# Fitting a helical minibinder to Vsr endonuclease

How can a small protein cover exposed aromatic rings and methionines while also accommodating the arginines and lysines around them? That is the problem at this site on the DNA mismatch endonuclease Vsr from Burkholderiales. The starting binder has 85 residues in four helices.

Target: MADIVSPSARSAMMSKIRSGNTAPELTVRKLLFARGIRYQLHRKDLPGKPDLVFPRFKAVILIHGCFWHMHGNGCYLSKRPSSNTEFWDTKLGKNKERDKRVVEQLLSMGWRVCTVWECAVRAKKPEQLAGLVDIIYSWLHSDEQQFETEAVQKGSK

Starting binder: DEEAVRELIYQFRQALAKMLEAEEEGEEAYREMLEDYDEEDVRHMLEHLESYDPADYPELAERLEETRELLRIQIARMRARRAAQ

Predicted structure:
């Protein structure tokens, strides 16, 4: 029997998991790059290891999955599991508290922080994604310290 | 409801993908990934999906069962990696 931790076992699992969906992180990176905006990936020396780092703008982008980071606010992707609720409340609550601390730390270091939620990216038409990138572009060139994408409600596709 | 179960299946499969990507990247990335998804977390993902009866979700039954199996395999893989260290 093949070793379950082998590279081939990992590849077999991955092929079953992926069905062609593009990760929100990759979508945002491609759109910004196409607009001529350059970034650094995953600076491990920064709190929260932000997904995108823009030294020129002293800014970072955090890209959050709406389920795992408890977007809330009626977000259609932010549903809580209906069973084992004590575990999930604890797990997701710790994530949210860590996210708050990460933002506070980044701001205290002089970094501006943009949070892009999965719902702002997932299953969006090209014109909606262009609008999102326009908003991010404007924010990068502004002096605003924080920005956060709005929650997408059920049925708003 | 069916939409909620479909979303959980999607989210747990995405978590599995992130775990596998970290493993492929190397030991440091794997240790960092464990801060987001440790073995206890994966067991609770499995337990939650096991609370749904596939007969109640016929259009999702195959994906539900496949995702449970992937989670079981991942738990075994995490245990094997820990034992080898």
């Amino acid at each position: 029997m093949a070793d379950i931790v082998s590279p081939s076992a990992r590849s077999a699992m991955m092929s079953k998991i992926r069905s062609g969906n593009t990760a929100p992180e990759l979508t945002v990176r491609k759109l910004l790059f196409a607009r001529g905006i350059r970034y650094q990936l995953h600076r491990k020396d920064l709190p929260g290891k932000p997904d995108l780092v823009f030294p020129r703008f002293k800014a970072v982008i955090l890209i959050h999955g709406c389920f795992w980071h408890m977007h809330g606010n009626g977000c259609y992707l932010s549903k809580r599991p209906s069973s084992n609720t004590e575990f999930w409340d604890t797990k997701l609550g710790k994530n949210k508290e860590r996210d708050k601390r990460v933002v506070e730390q980044l701001l205290s270091m002089g970094w501006r922080v943009c949070t892009v939620w999965e719902c702002a990216v997932r299953a969006k038409k090209p014109e909606q994604l262009a609008g999102l990138v326009d908003i991010i572009y404007s924010w990068l060139h502004s002096d605003e310290q924080q920005f956060e994408t709005e929650a997408v409600q059920k049925g708003s596709k | 409801d069916e939409e909620a179960v479909r979303e959980l299946i999607y989210q747990f499969r995405q978590a599995l993908a992130k775990m596998l990507e970290a493993e492929e990247e190397g030991e440091e990335a794997y240790r960092e990934m464990l801060e987001d998804y440790d073995e206890e977390d994966v067991r609770h993902m499995l337990e939650h999906l096991e609370s749904y009866d596939p007969a109640d979700y016929p259009e999702l039954a195959e994906r539900l069962e496949e995702t449970r199996e992937l989670l079981r395999i991942q738990i075994a893989r995490m245990r094997a990696r820990r034992a080898a260290q």

All structures and outcomes here are computed, not measured, and real binding may differ. Each mutant is made from the incumbent, the best design so far, and its substitutions carry forward only if it improves on that design. Residues belong to the binder unless marked as the target's.

## E40Q and Q74V

What follows from an amide in helix 3 and a valine in helix 4?

Result: Computed binding holds level. Position 40 has no steady target partner in either form, and V74 gives up only a marginal contact with target M13.

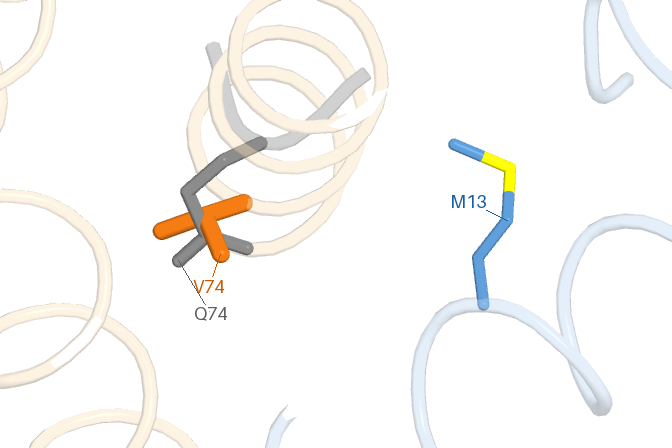
Q74V near target M13, with the old side chain gray, the new one orange and target residues blue. Here and below, any dashes link polar atoms that lie close in one sampled model; a bond that most other predictions lack is treated as absent in the text.

## E47D

Does shortening this helix 3 acid matter?

Result: The calculation has no clear preference. E47 only grazes target N84, so little is lost when aspartate finds no partner.

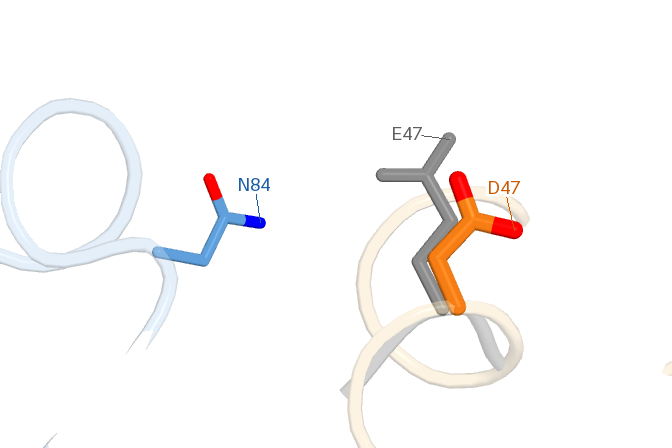
E47D beside target N84.

## L20E

How does a charge fare in place of a helix 1 leucine?

Result: Computed binding stays about the same. L20 lies against target R10, M13 and M14. Glutamate keeps the target M14 contact and forms salt bridges with target R10 and R18. However, E21 loses its own bridge to target R18, so gains and losses may cancel.

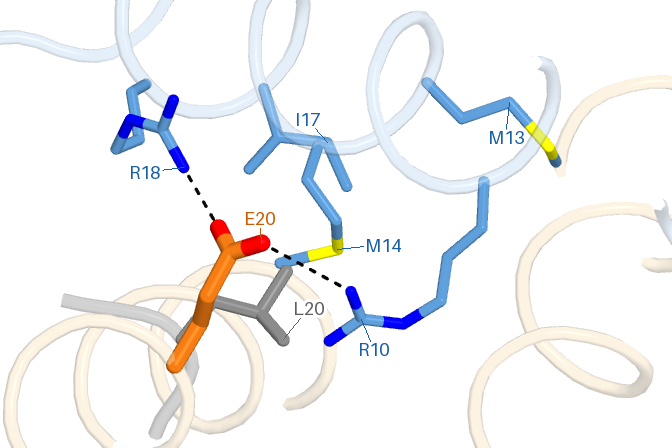
L20E among target R10, M13, M14 and R18.

## L20A and E40D

What if side chains in helices 1 and 3 both shrink?

Result: The mutant is neither favored nor disfavored. Of leucine's partners, A20 retains only target M14, while D40 just brushes target F87. A large nonpolar group at 20 appears dispensable.

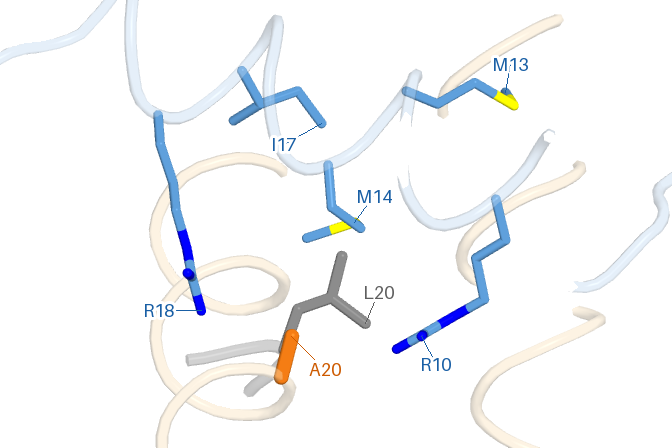
L20A among target R10, M13, M14 and R18.

## R77I

How does isoleucine compare with arginine in helix 4?

Result: Computed binding is essentially unchanged. R77 hydrogen-bonds to the backbone of target I4 and rests against target I4, V5 and M13. Isoleucine keeps only target V5, suggesting that the other contacts are not decisive.

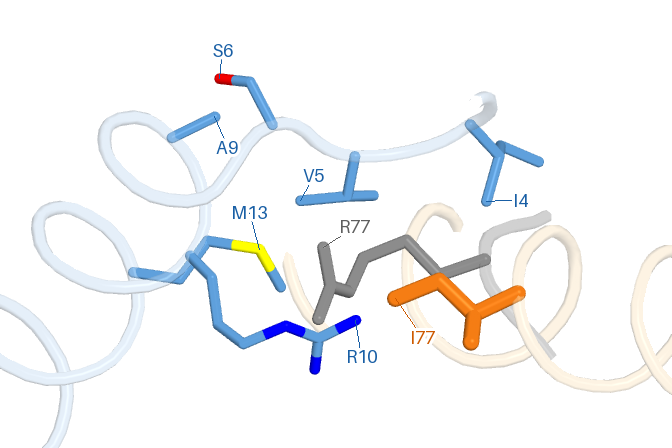
R77I near target I4, V5 and M13.

## A4M and H44K

What do long, flexible side chains do in helices 1 and 3?

Result: The calculation rates this mutant alongside the incumbent. M4 settles against target K79, which alanine hardly reaches. K44 stays against target F87 but lacks histidine's hydrogen bond to target N84.

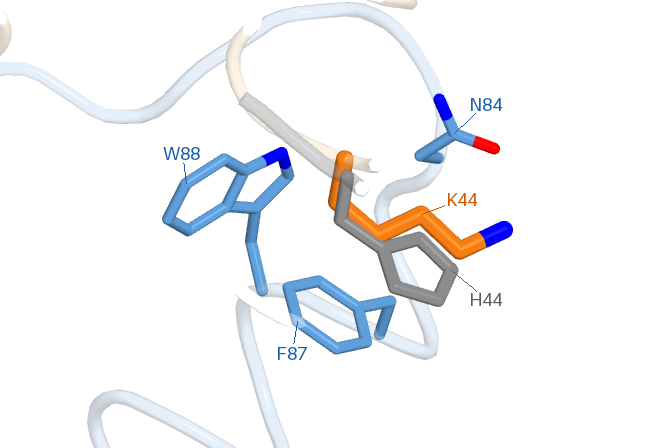
H44K with target N84, F87 and W88.

## Y37F

Does removing a hydroxyl in the loop between helices 2 and 3 matter?

Result: Computed binding barely moves. Either ring lies against target W68, so this contact seems not to need the hydroxyl.

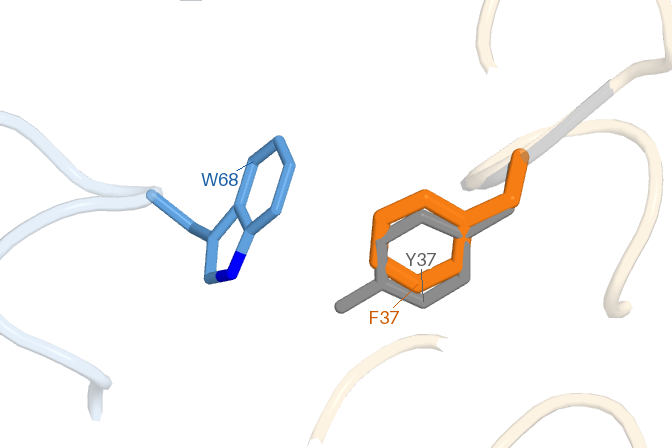
Y37F beside target W68.

## Q11A, L20E and E23T

What happens when helix 1 trades a glutamine for alanine and relocates an acid?

Result: Computed binding goes up, and this mutant becomes the incumbent. A11 still touches target F67, exchanging glutamine's hydrogen bond to target E118 for one from its backbone to target W68. E20 takes over the salt bridge to target R10 from position 23, where threonine only skims target D3. Elsewhere, R77 gains a bridge to target D3, and E21 loses its bridge to target R18. No substitution can be credited alone, and L20E by itself was neutral.

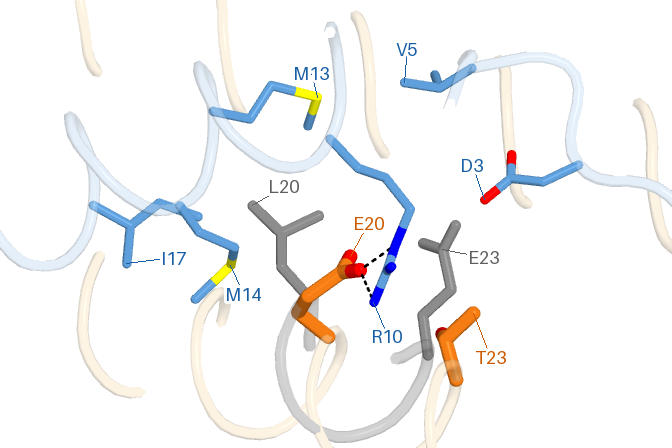
L20E and E23T near target D3, R10 and M14.

## D41T

What comes of replacing a helix 3 acid with threonine?

Result: The calculation favors it, and T41 carries forward. Aspartate's salt bridge to target K91 disappears, but threonine still nestles against target F87 and K91 and now meets target W68. An uncharged side chain bearing a methyl group probably suits these aromatic surroundings better than a carboxylate, which is costly to remove from water.

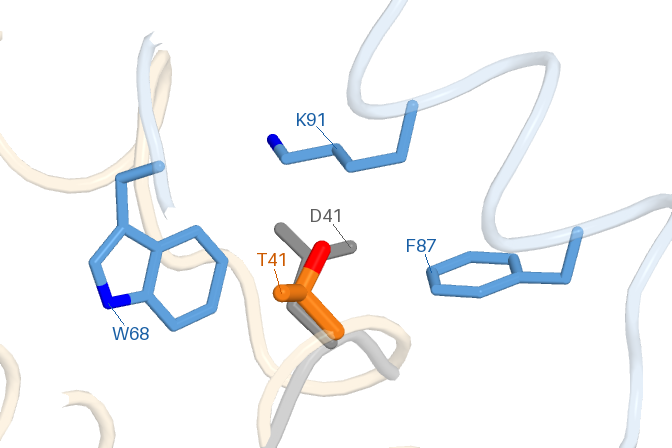
D41T among target W68, F87 and K91.

## A11Q and Y37F

What if glutamine returns to helix 1 while the loop loses its hydroxyl?

Result: Computed binding is about equal, so A11 and Y37 stay. Q11 regains its hydrogen bond to target E118 in place of the backbone bond to target W68, and F37 preserves the ring contact. Alanine at 11 thus seems unnecessary for the earlier gain.

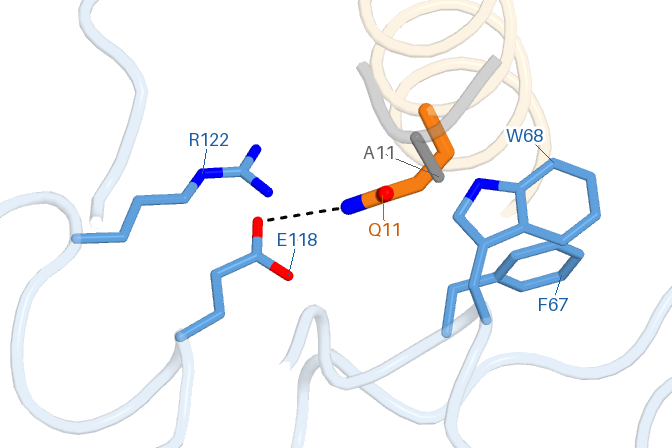
A11Q with target F67, W68 and E118.

## H48Y and Q74M

How do tyrosine in helix 3 and methionine in helix 4 fare together?

Result: Computed binding rises, and both join the incumbent. Y48 remains against target P81 without histidine's hydrogen bond to target S83, and neither residue at 74 steadily touches the target. Elsewhere, E3 and E7 gain contacts with target K79 as D1 loses its bridge there. These contacts do not clearly explain the gain or assign it to either substitution.

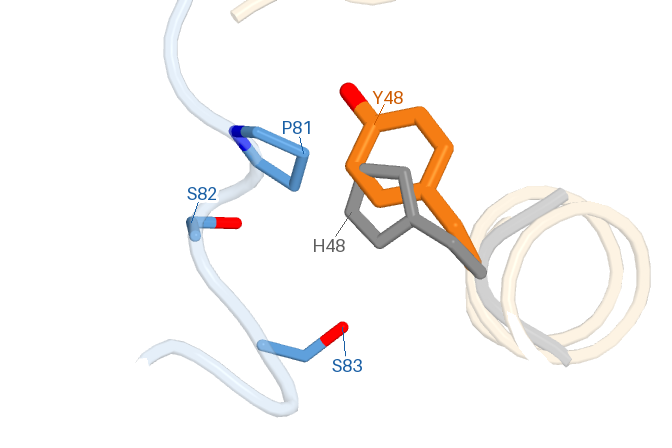
H48Y beside target P81, S82 and S83.

## E32D and L70M

Do conservative swaps in helices 2 and 4 register?

Result: The calculation finds little difference. D32 keeps the salt bridge to target K49, and M70 covers target M13 and I17 as leucine does. Chemical character may matter more here than exact shape.

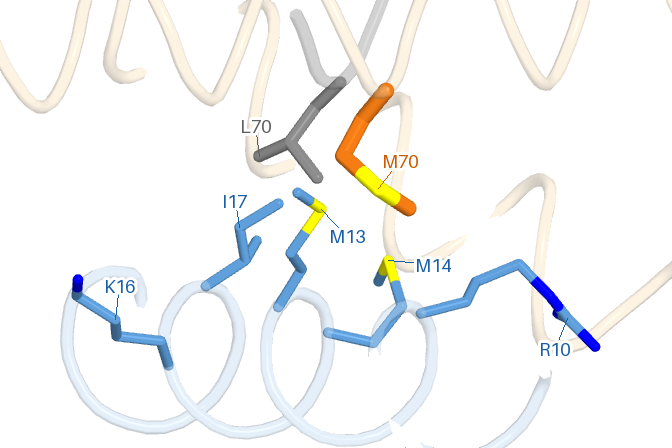
L70M near target M13, K16 and I17.

## E20L

What does restoring this helix 1 leucine do?

Result: Computed binding stays level, and E20 remains. Leucine trades the salt bridge to target R10 for packing against target R10 and M13, keeping target M14. This mixed patch apparently accepts either chemistry.

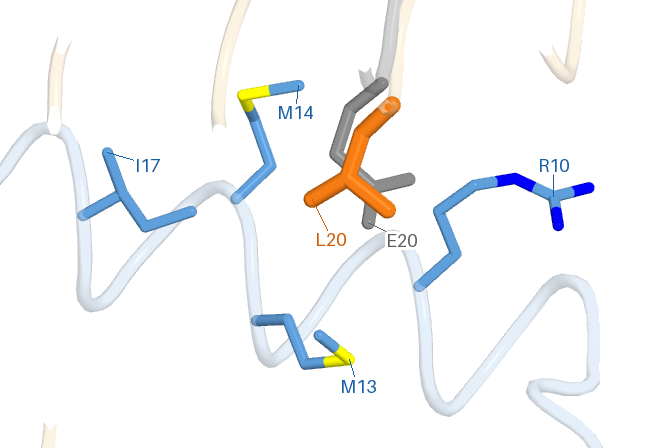
E20L among target R10, M13 and M14.

## A11Y and E47W

What happens with large aromatics in helices 1 and 3?

Result: Computed binding goes down sharply. Y11 keeps target F67 and hydrogen-bonds to target E118 and the target L77 backbone, but loses the backbone bond to target W68. W47 forfeits glutamate's hydrogen bond to target N84, and E3 and E7 lose target K79. Tyrosine may crowd a site that accepts alanine or glutamine, though W47 could share the blame.

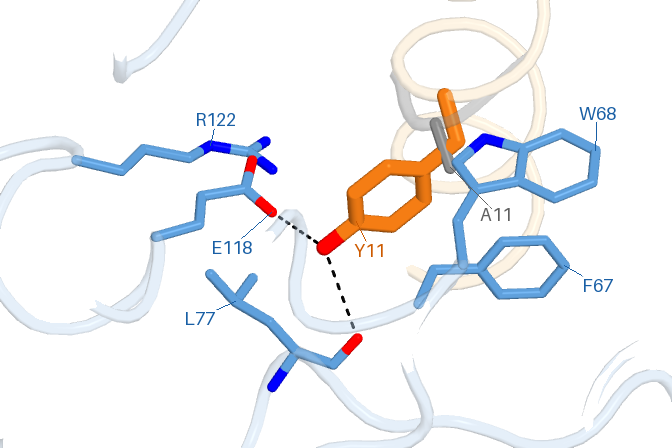
A11Y with target F67, W68, L77 and E118.

## R13F and E40Q

What if helices 1 and 3 each give up a charge?

Result: The calculation strongly disfavors the pair. F13 touches target K16, I17 and N21 but cannot reproduce arginine's hydrogen bond to the target K16 backbone. Q40 largely withdraws from target F87. The binder shifts, with A11 losing its bond to target W68 and F12 leaving target F67. R13F is the likelier cause, since an earlier mutant tolerates E40Q. Yet some neutral mutants also lose R13's hydrogen bond, so that loss alone is no explanation.

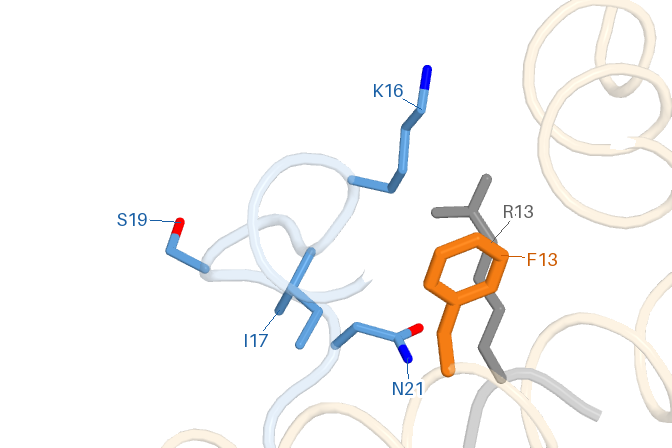
R13F near target K16, I17 and N21.

## L8E, D36Y and E40M

What follows when helix 1 gains an acid and helices 2 and 3 each lose one?

Result: Computed binding falls steeply. L8 rests against target F67 and K79, whereas E8 holds neither. Y36 keeps the backbone bond to target K91 and touches target N95 and R98, but sacrifices aspartate's salt bridge to the latter. M40, like glutamate, contacts target F87. Lost nonpolar packing at 8 and lost charge pairing at 36 are both plausible causes.

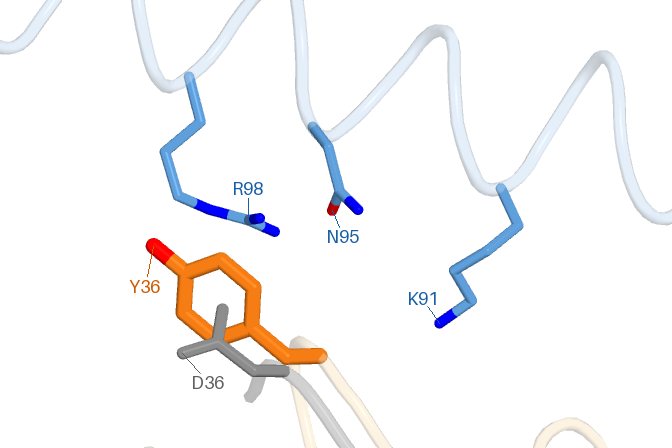
D36Y with target K91, N95 and R98.

## A80P and R81N

How does the end of helix 4 respond to proline and asparagine?

Result: Neither design is clearly favored by the calculation. P80 loses alanine's contact with target I4, and N81 loses a glancing one with target M1. Proline disrupts helices, but perhaps matters little so near the terminus.

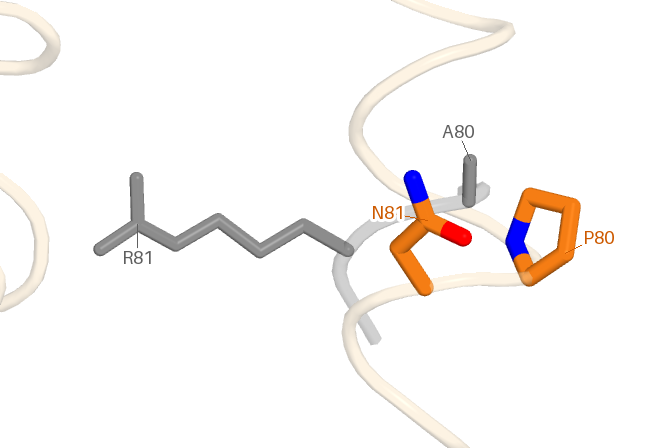
A80P and R81N, with the old binder laid onto the new pose and no target residue close enough to draw.

## E27H

Does histidine differ from glutamate at this helix 2 position?

Result: Computed binding is much the same. E27 scarcely reaches target M1, and H27 has no steady partner, consistent with a peripheral position.

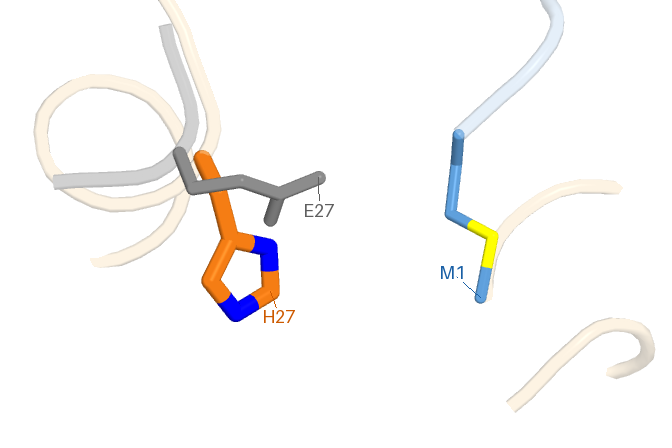
E27H near target M1.

## What this target wants

The best design carries Q11A, L20E, E23T, D41T, H48Y and Q74M. Its computed binding is far better than the starting binder's, and its interface is confidently predicted.

Final binder: DEEAVRELIYAFRQALAKMEEATEEGEEAYREMLEDYDEETVRHMLEYLESYDPADYPELAERLEETRELLRIMIARMRARRAAQ

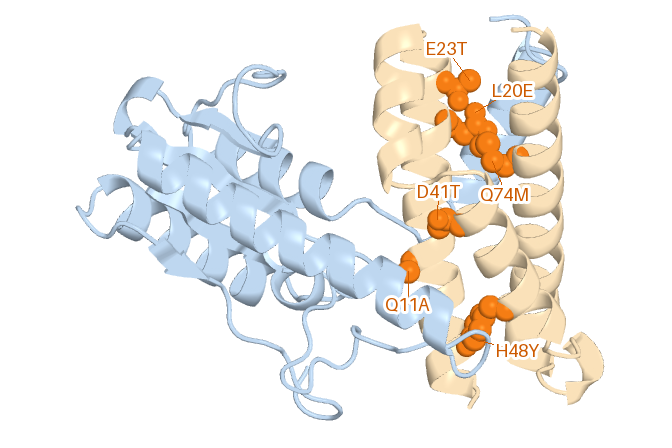
The final complex, with the target pale blue, the binder pale orange and side chains that differ from the start as orange spheres.

The predictions favor a largely nonpolar face against target F67, W68, F87 and W88, supplied by L8, A11, F12, A15, Y37, T41 and M45. Threonine over aspartate at 41 is the only isolated gain, and it comes despite a lost salt bridge. L16, L70 and I73 cover target M13 and I17, while Y48 and M74 are favored as a pair.

Around this core, favored designs place acids at 3, 7, 32 and 36 opposite target lysines and arginines, and keep arginine at 13. Position 20 accepts leucine, alanine or glutamate, and 37 accepts either tested ring.

The predictions argue against aromatics at 11 and 13, charge at 8 and removal of the acid at 36, although each warning comes from a mutant with several substitutions.